Mutating a minibinder against an I/LWEQ domain protein from Gongylonema pulchrum

The surface this binder covers is a long, mostly helical face of an I/LWEQ domain-containing protein from Gongylonema pulchrum, where alanines, valines and leucines mix with charged side chains. The binder lays two helices along it. All structures and binding effects described here are computed, and none has been measured.

The target sequence is: MLVACKVKSDLDSRAMQRLQSAGHAVKTATEHLVHAARSAIHEDERTFIISQRMVSGIAQVMDAQEQVLRKERELIEARGKLAALNKARYERGISPSADR

The starting binder, 83 residues long, is: MSDERRRRRARDRQRFLDAADDLLDVLESAEEIIEEIIEETDDDELKEELEEYAEVIDATRGEAGEALPEIAEFLEELADDDD

Structure prediction before any mutation:
């Protein structure tokens, strides 16, 4: 339990929860922006010209969001590797019958 | 141009500006959270990844920030009301 408690403290900490919440907020706000931009493009030729720059900027926002999500998956993978190492140490220190 | 079309254009522009402003606020808050976590962590690998995350967020803020003035300028060019 000691090693598992440390891993949970590091990986399930307030910091990771805040990071995931921030990523969700970015994704939601980006989706709203993309939706609003699509409406502007369909309704107005003059807005369409300016919105072509916005479409390019929005594509970069979506790429940045994908990079953020990729980094989040990399962090989750690192937590998984740490948990596997701690599980292996726990199994060596505790009977396989998991009496505890 | 019809009143209905003009009213729809104004609504769509305002919704776009509101959504962009909301995105900027959310990105700023996220960057603040990341900076706090960087100060709290001693793990150099996590710190480095958080710094990359903050860089992506900062780039996204810059792109949204460029777009807002362009739309505002376009709204002024329409010059439909003096108010």
């Amino acid at each position: 339990m000691l090693v598992a408690c440390k891993v949970k403290s590091d990986l399930d900490s307030r910091a990771m929860q805040r990071l995931q919440s921030a990523g969700h907020a970015v994704k939601t706000a980006t989706e709203h922006l993309v939706h609003a931009a699509r409406s502007a493009i369909h309704e107005d030729e003059r807005t369409f010209i300016i919105s072509q720059r916005m479409v390019s900027g929005i594509a970069q926002v979506m790429d940045a969001q994908e990079q953020v999500l990729r980094k989040e998956r990399e962090l989750i993978e690192a937590r998984g590797k740490l948990a596997a190492l701690n599980k292996a140490r726990y199994e060596r220190g505790i009977s396989p019958s998991a009496d505890r | 141009m019809s009143d209905e079309r003009r009213r729809r254009r104004a609504r769509d522009r305002q919704r776009f500006l509101d959504a962009a402003d909301d995105l900027l606020d959310v990105l700023e808050s996220a960057e603040e959270i990341i900076e706090e976590i960087i100060e709290e962590t001693d793990d150099d690998e996590l710190k480095e990844e958080l710094e990359e995350y903050a860089e992506v967020i900062d780039a996204t803020r810059g792109e949204a920030g460029e777009a807002l003035p362009e739309i505002a300028e376009f709204l002024e060019e329409l010059a439909d009301d003096d108010d």

In each round a script mutates the best design so far, which I call the template, and the variant is compared with it. Mutations always refer to the binder.

Were the binder to take on p.Glu49Leu and p.Ala67Phe, the predicted result would be little change in binding. In the second helix, Leu49 trades the glutamate's contact with target Leu75 for Gln67 and Lys71, while Phe67 reaches target Ile50 and Arg53 where alanine only grazed Met54. Contacts elsewhere come and go, perhaps cancelling out, and the starting design remains the template.

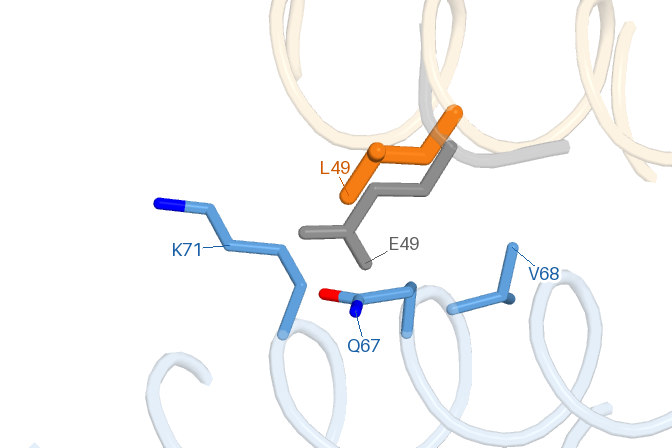
The p.Glu49Leu site with target Gln67, Val68 and Lys71, the old binder laid onto the new pose, with the old side chain gray, the new one orange and target residues blue. Each close-up shows one of several predicted models, with close polar atoms joined by dashes; the discussion ignores those that don't recur across predictions.

Introducing p.Arg9Leu and p.Glu63Arg is expected to leave binding roughly intact. Binder Arg9, in the first helix, pairs with target Asp44 but sits near the like-charged Arg46, and binder Glu63, in the second, rests against target Gln60. The variant cannot be placed reliably, so its new contacts are unknown. Neither mutation is kept.

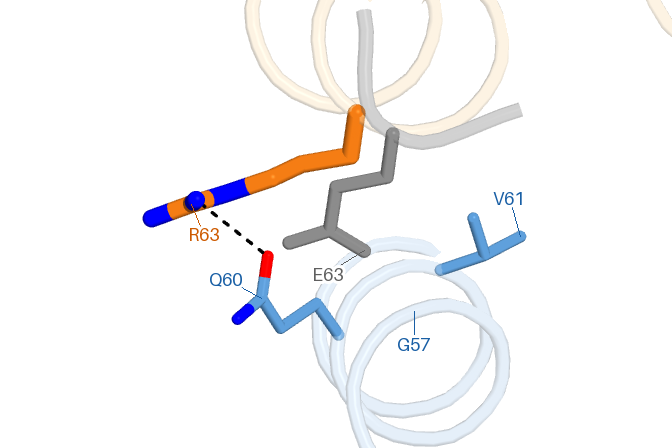
The p.Glu63Arg site with target Gly57, Gln60 and Val61.

The modelled effect of p.Leu27Tyr and p.Ser29Asn on target engagement is an improvement. Both are in the first helix, where Tyr27 lies against target Val26 as the leucine did, and position 29 has no stable partner before or after. The pose shifts, however, bringing binder Ile37 onto target Leu19 and binder Glu40 into a salt bridge with target Arg18. That reseating may explain the gain, though I cannot assign it to either mutation. Both enter the template.

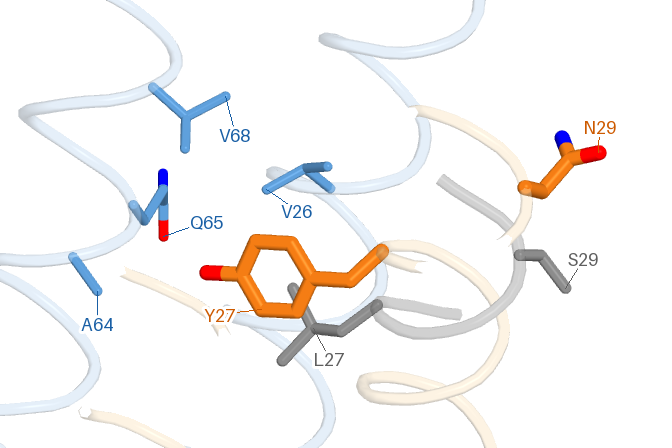
The p.Leu27Tyr and p.Ser29Asn sites with target Val26, Ala64, Gln65 and Val68.

What p.Asp12His and p.Tyr53Arg do, in the prediction, is reduce binding. Binder Asp12 touches target Ala40, and Tyr53, in the second helix, spreads across target Leu19, Val68, Lys71 and Glu72. An arginine might resent the nonpolar part of that site, but the variant's placement is uncertain and the histidine could equally be responsible. The template stands.

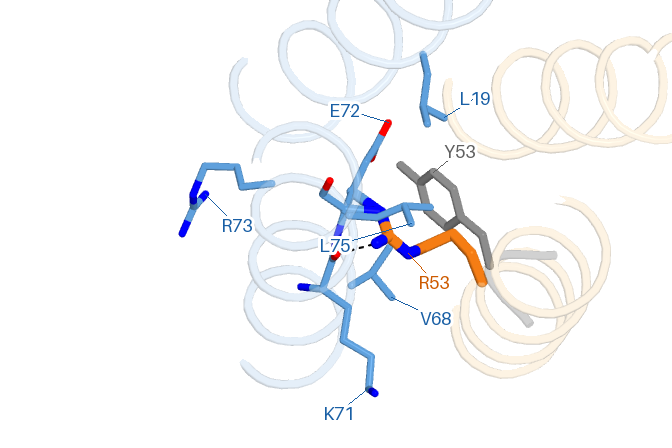
The p.Tyr53Arg site with target Leu19, Val68, Lys71 and Glu72.

With p.Ile33Leu and p.Phe74Leu, binding drops, according to the model. Binder Ile33 leans on target Arg18, and Phe74, late in the second helix, covers target Ile50 and Met54. Leucine branches differently from the first and is smaller than the second, so either fit could suffer. No dependable structure tells them apart, and both are discarded.

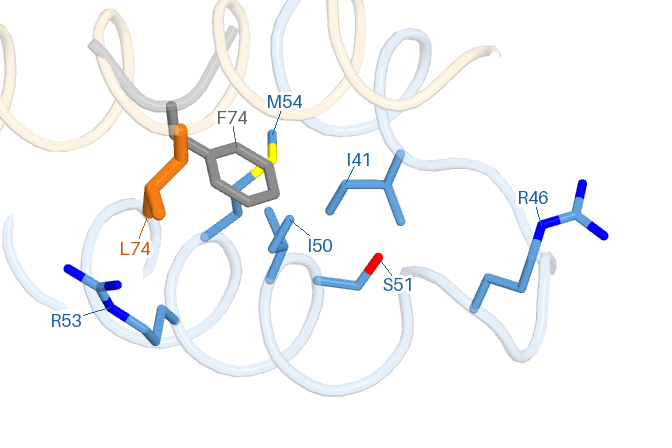
The p.Phe74Leu site with target Ile50, Arg53 and Met54.

The p.Leu46Gln variant is predicted to bind the target worse. Leu46, early in the binder's second helix, lies against target Arg79, whose side chain offers a hydrocarbon stem as well as a charge. The glutamine's position is unresolved, but I infer that a polar amide poorly replaces this nonpolar packing. Leucine stays.

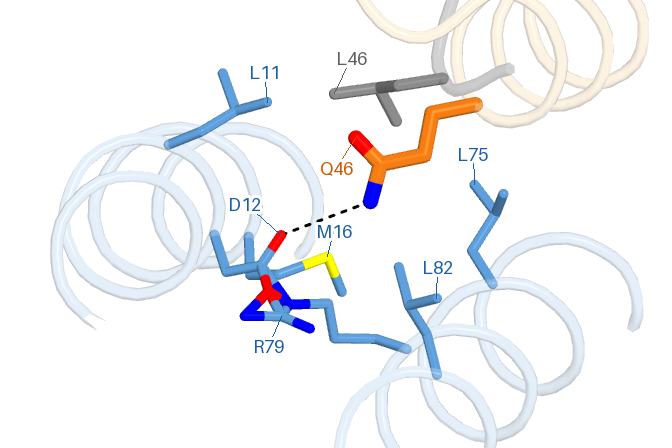
The p.Leu46Gln site with target Met16, Leu75 and Arg79.

Were the binder to acquire p.Ala30Phe and p.Tyr53Leu, the computed result would be better binding. Ala30, in the first helix, only brushes target Ala22, whereas Phe30 reaches Ala22, Gly23, Val26, Val68 and Glu72, bridging separate helical stretches of the target. Leu53 keeps target Lys71 and Glu72 but gives up Leu19 and Val68. It looks as though one ring arrives near the space another vacates, although this round cannot divide the credit. Both are carried forward.

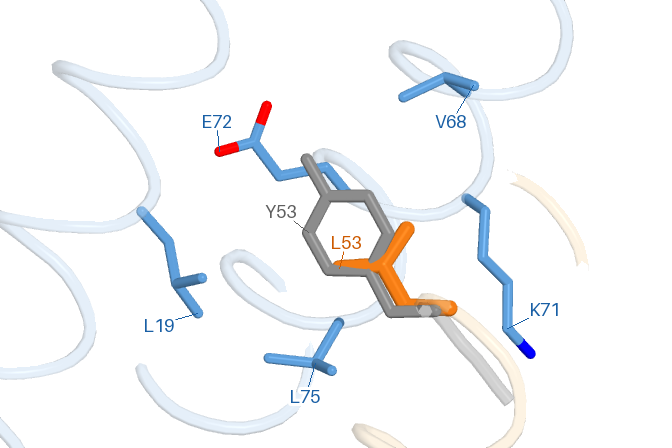
The p.Tyr53Leu site with target Leu19, Val68, Lys71 and Glu72.

Introducing p.Glu77Ile and p.Asp82Asn leaves predicted binding about where it was. Near the binder's C terminus, position 77 exchanges a salt bridge with target Arg53 for packing against Ile50, and Asn82 hydrogen-bonds to target Arg46, which the aspartate scarcely reached. The trade appears even, and the template is unchanged.

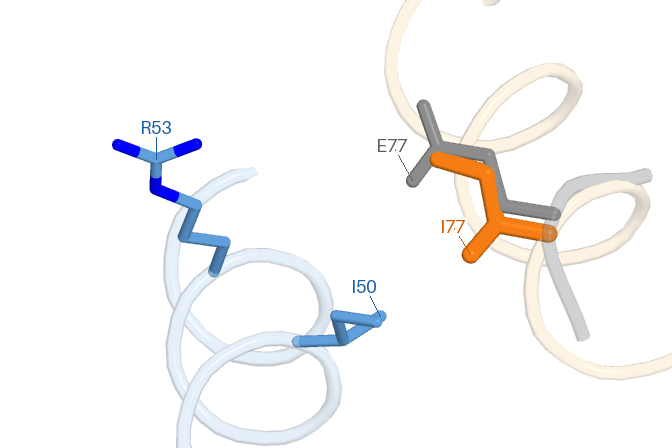
The p.Glu77Ile site with target Ile50 and Arg53.

The predicted effect of p.Phe16Ser and p.Leu50Met on target engagement is a large reduction. Phe16, in the first helix, covers target Leu33 and Ala37, and Leu50, in the second, meets target Leu19. Serine is too small and polar to replace a ring, and methionine is more flexible than leucine. Either could matter, but no trustworthy pose emerges, and neither is retained.

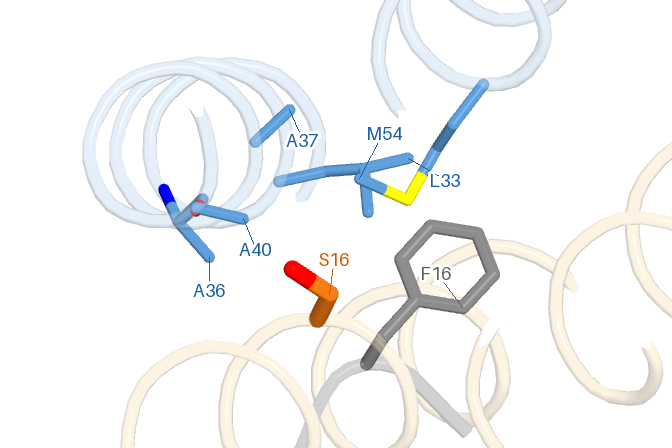
The p.Phe16Ser site with target Leu33, Ala36, Ala37 and Met54.

What p.Leu50Arg does on its own is cut modelled binding sharply. The leucine's contact with target Leu19 is purely hydrophobic, and forcing a long, charged side chain into it is probably costly, though the variant's pose is too uncertain to show this. Position 50 is clearly sensitive, which still does not settle methionine's share of the previous loss. Leu50 is kept.

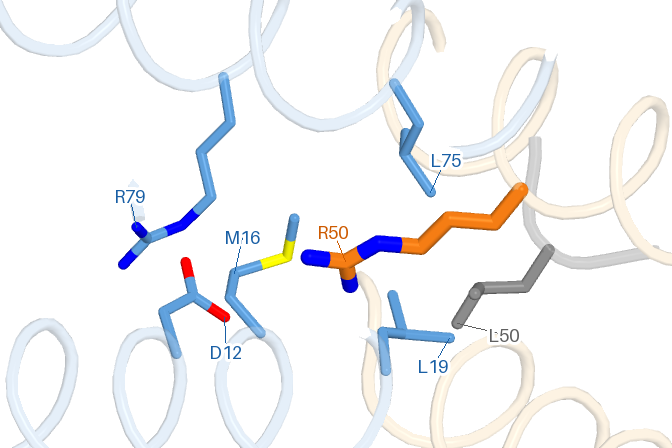
The p.Leu50Arg site with target Met16, Leu19, Leu75 and Arg79.

With the reversion p.Phe30Ala, computed binding falls. The ring's contacts with target Gly23, Val26, Val68 and Glu72 vanish, leaving a glancing touch on Ala22. This isolates Phe30 as a contributor when position 53 is leucine, presumably because small target residues such as alanine and glycine leave a hollow for the binder to fill. Phenylalanine remains in the template.

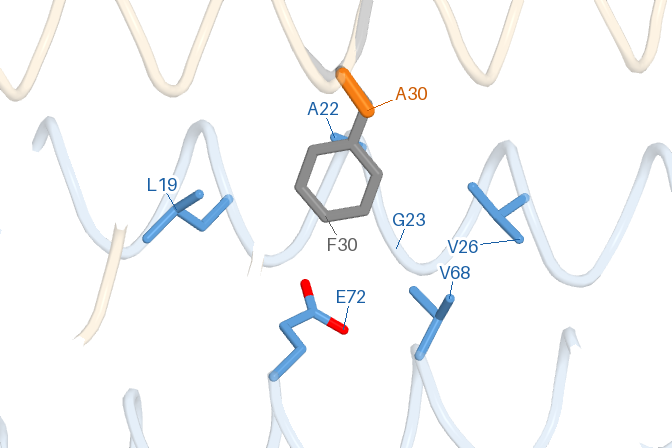
The p.Phe30Ala site with target Ala22, Gly23, Val26, Val68 and Glu72.

The p.Arg9Tyr variant is predicted to bind the target better. By now binder Arg9 only skims target Ala40 and Asp44, and tyrosine is similarly light on Ala40 and His42. Far away, binder Leu78 picks up target Ile50. These contacts do not really explain the gain, and simply shedding the charge is a doubtful explanation, since the earlier pair containing Leu9 was neutral. Tyr9 joins the template.

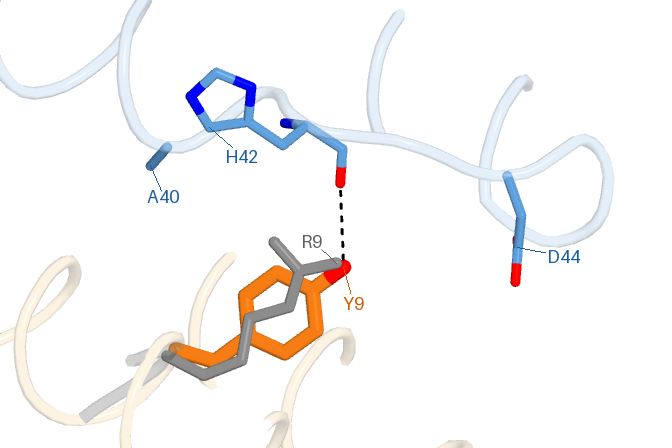
The p.Arg9Tyr site with target Ala40, His42 and Asp44.

Were the binder to carry p.Asp82Glu, no real change in binding would be expected. In this template Asp82, in the C-terminal tail, forms a salt bridge with target Arg46, while the longer glutamate finds no lasting partner. A bridge on an exposed, probably mobile tail seems to be worth little. Aspartate stays.

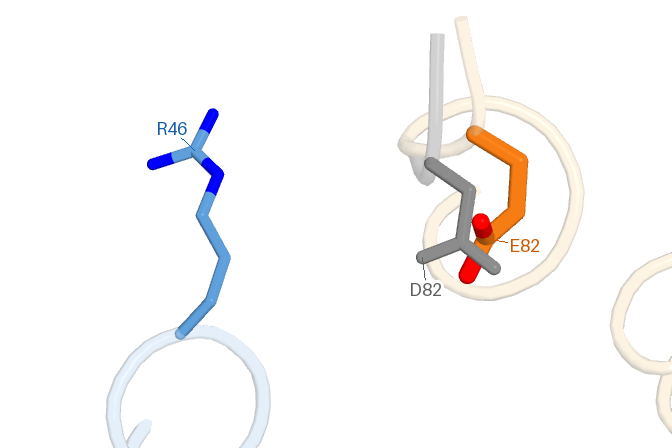
The p.Asp82Glu site with target Arg46.

Introducing p.Glu63Lys and p.Asp81Leu is predicted to leave binding much the same. Position 63 goes from brushing target Gln60 and Ala64 to brushing Gln60 and Gln67, and Leu81 in the tail settles against target Arg46, which aspartate hardly met. Both sites look peripheral here, with position 63 again accepting a charge reversal in a pair. Neither mutation is adopted.

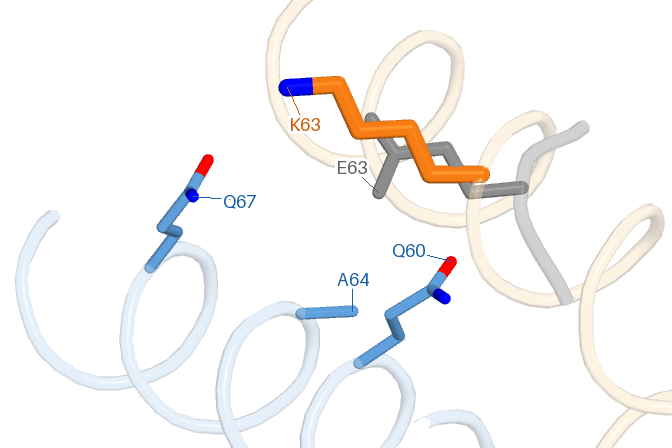
The p.Glu63Lys site with target Gln60, Ala64 and Gln67.

The computed effect of p.Phe16Leu and p.Ile33Gly on target engagement is a decline. Leu16 keeps target Leu33 and Ala37 and adds Ala36, but Gly33 all but loses target Arg18, and binder Phe30 slips off target Gly23 and Glu72. Glycine removes a side chain and tends to loosen a helix, so it is a plausible cause, although the smaller residue at 16 may also cost something. The template holds.

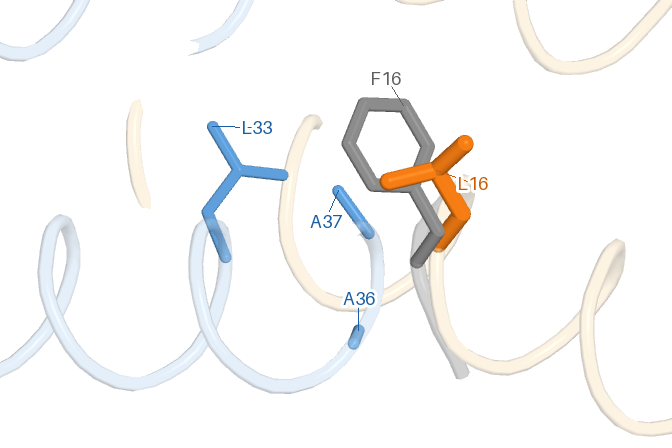
The p.Phe16Leu site with target Leu33, Ala36 and Ala37.

What p.Phe30Ala and p.Glu63Thr do together is lower predicted binding. Ala30 again retains only a faint contact with target Ala22, and Thr63 stays at the edge of target Gln60, much like the glutamate. Since removing the ring was unfavorable by itself, it probably accounts for this loss too. Both are dropped.

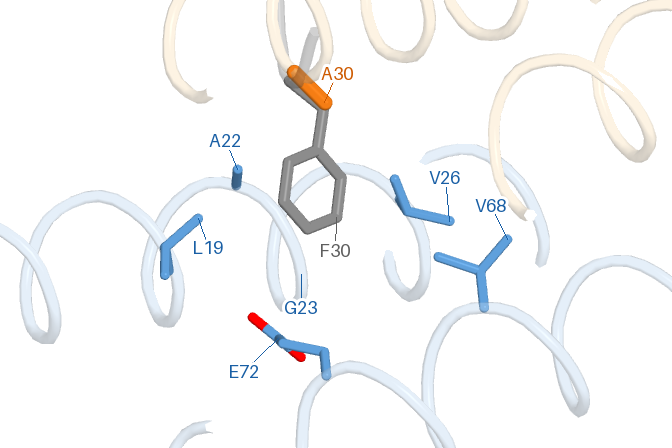
The p.Phe30Ala site with target Ala22, Gly23, Val26 and Val68.

With p.Leu23Ile and p.Ile34Leu, binding drops steeply in the model. Locally these first-helix swaps look harmless: Ile23 keeps target Ala29 and Leu33 and adds Thr30, and Leu34 firms up a marginal contact with target Leu19. Elsewhere, though, binder Phe30 loses target Val68, Phe74 loses Ile50 and Leu78 loses Thr47. My reading is that altered branching at one or both sites changes how the helices sit, so extra local contact comes at the expense of the wider fit. Neither is kept.

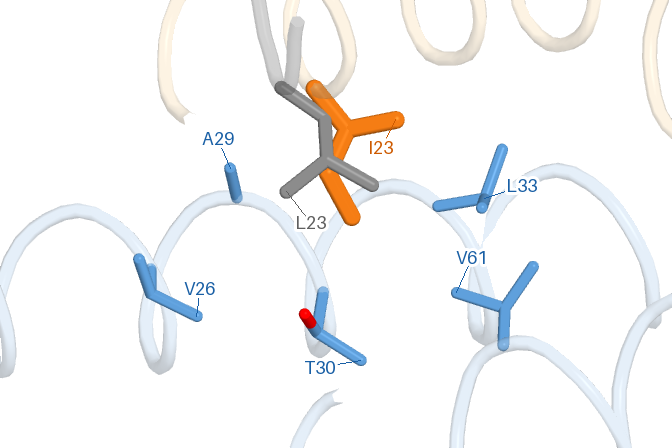
The p.Leu23Ile site with target Val26, Ala29, Thr30 and Leu33.

The variant with p.Glu36Asp and p.Thr60Ala is expected to bind the target better. Asp36, in the first helix, preserves the salt bridge to target Arg18, while Ala60, in the second, keeps target Ala64 and releases Val68. Nearby, binder Glu63 gains a hydrogen bond to target Gln60 and packing on Ala64, and binder Ala67 meets target Gly57. A smaller, helix-friendly residue at 60 may let that helix sit closer, but the two mutations are not tested separately. Both are adopted.

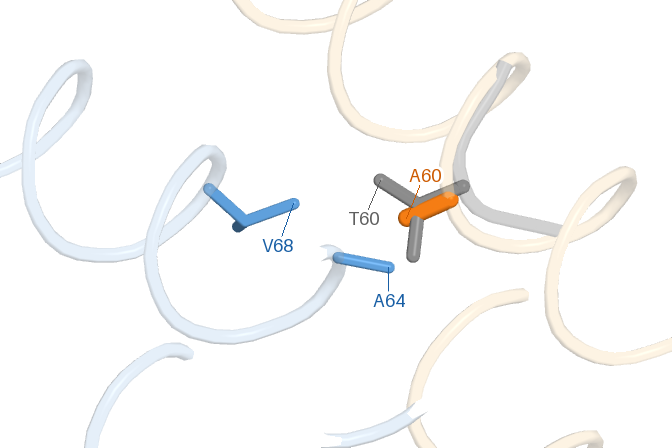
The p.Thr60Ala site with target Ala64 and Val68.

That variant is the best of the run, with a confidently modelled interface and far better predicted binding than the start. It carries p.Arg9Tyr, p.Leu27Tyr, p.Ser29Asn, p.Ala30Phe, p.Glu36Asp, p.Tyr53Leu and p.Thr60Ala.

Its sequence is: MSDERRRRYARDRQRFLDAADDLLDVYENFEEIIEDIIEETDDDELKEELEELAEVIDAARGEAGEALPEIAEFLEELADDDD

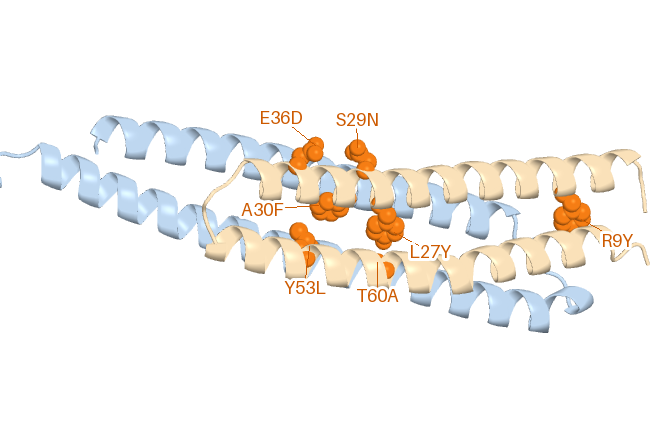
The whole final complex, with the target pale blue, the binder pale orange and side chains that differ from the start as orange spheres.

What the predictions favor against this target is a continuous, well-fitted nonpolar surface across both binder helices. The firmest evidence comes from single mutations: an aromatic ring at binder position 30 over target Ala22, Gly23 and Val26, leucine at 50 against target Leu19, and leucine at 46 along target Arg79. Tyrosine at 9, near target His42, is also preferred, for unclear reasons.

Paired mutations suggest, less securely, keeping binder Phe16 and Leu23 along the target stretch from Ala29 to Ala37, Phe74 by target Met54, and Ile33 against target Arg18, with Ile34 beside it. The favored design also has tyrosine at 27 on target Val26, leucine at 53 by target Lys71 and Glu72, a small residue at 60 facing target Ala64, and acidic residues at 36 and 40 pairing with target Arg18.

The models discourage putting polar or charged side chains into the nonpolar contacts at binder positions 46 and 50, removing the ring at 30, and assuming that leucine and isoleucine are interchangeable. The substitutions tried at 63 and around the binder's C terminus bring no predicted gain, even where they add a contact.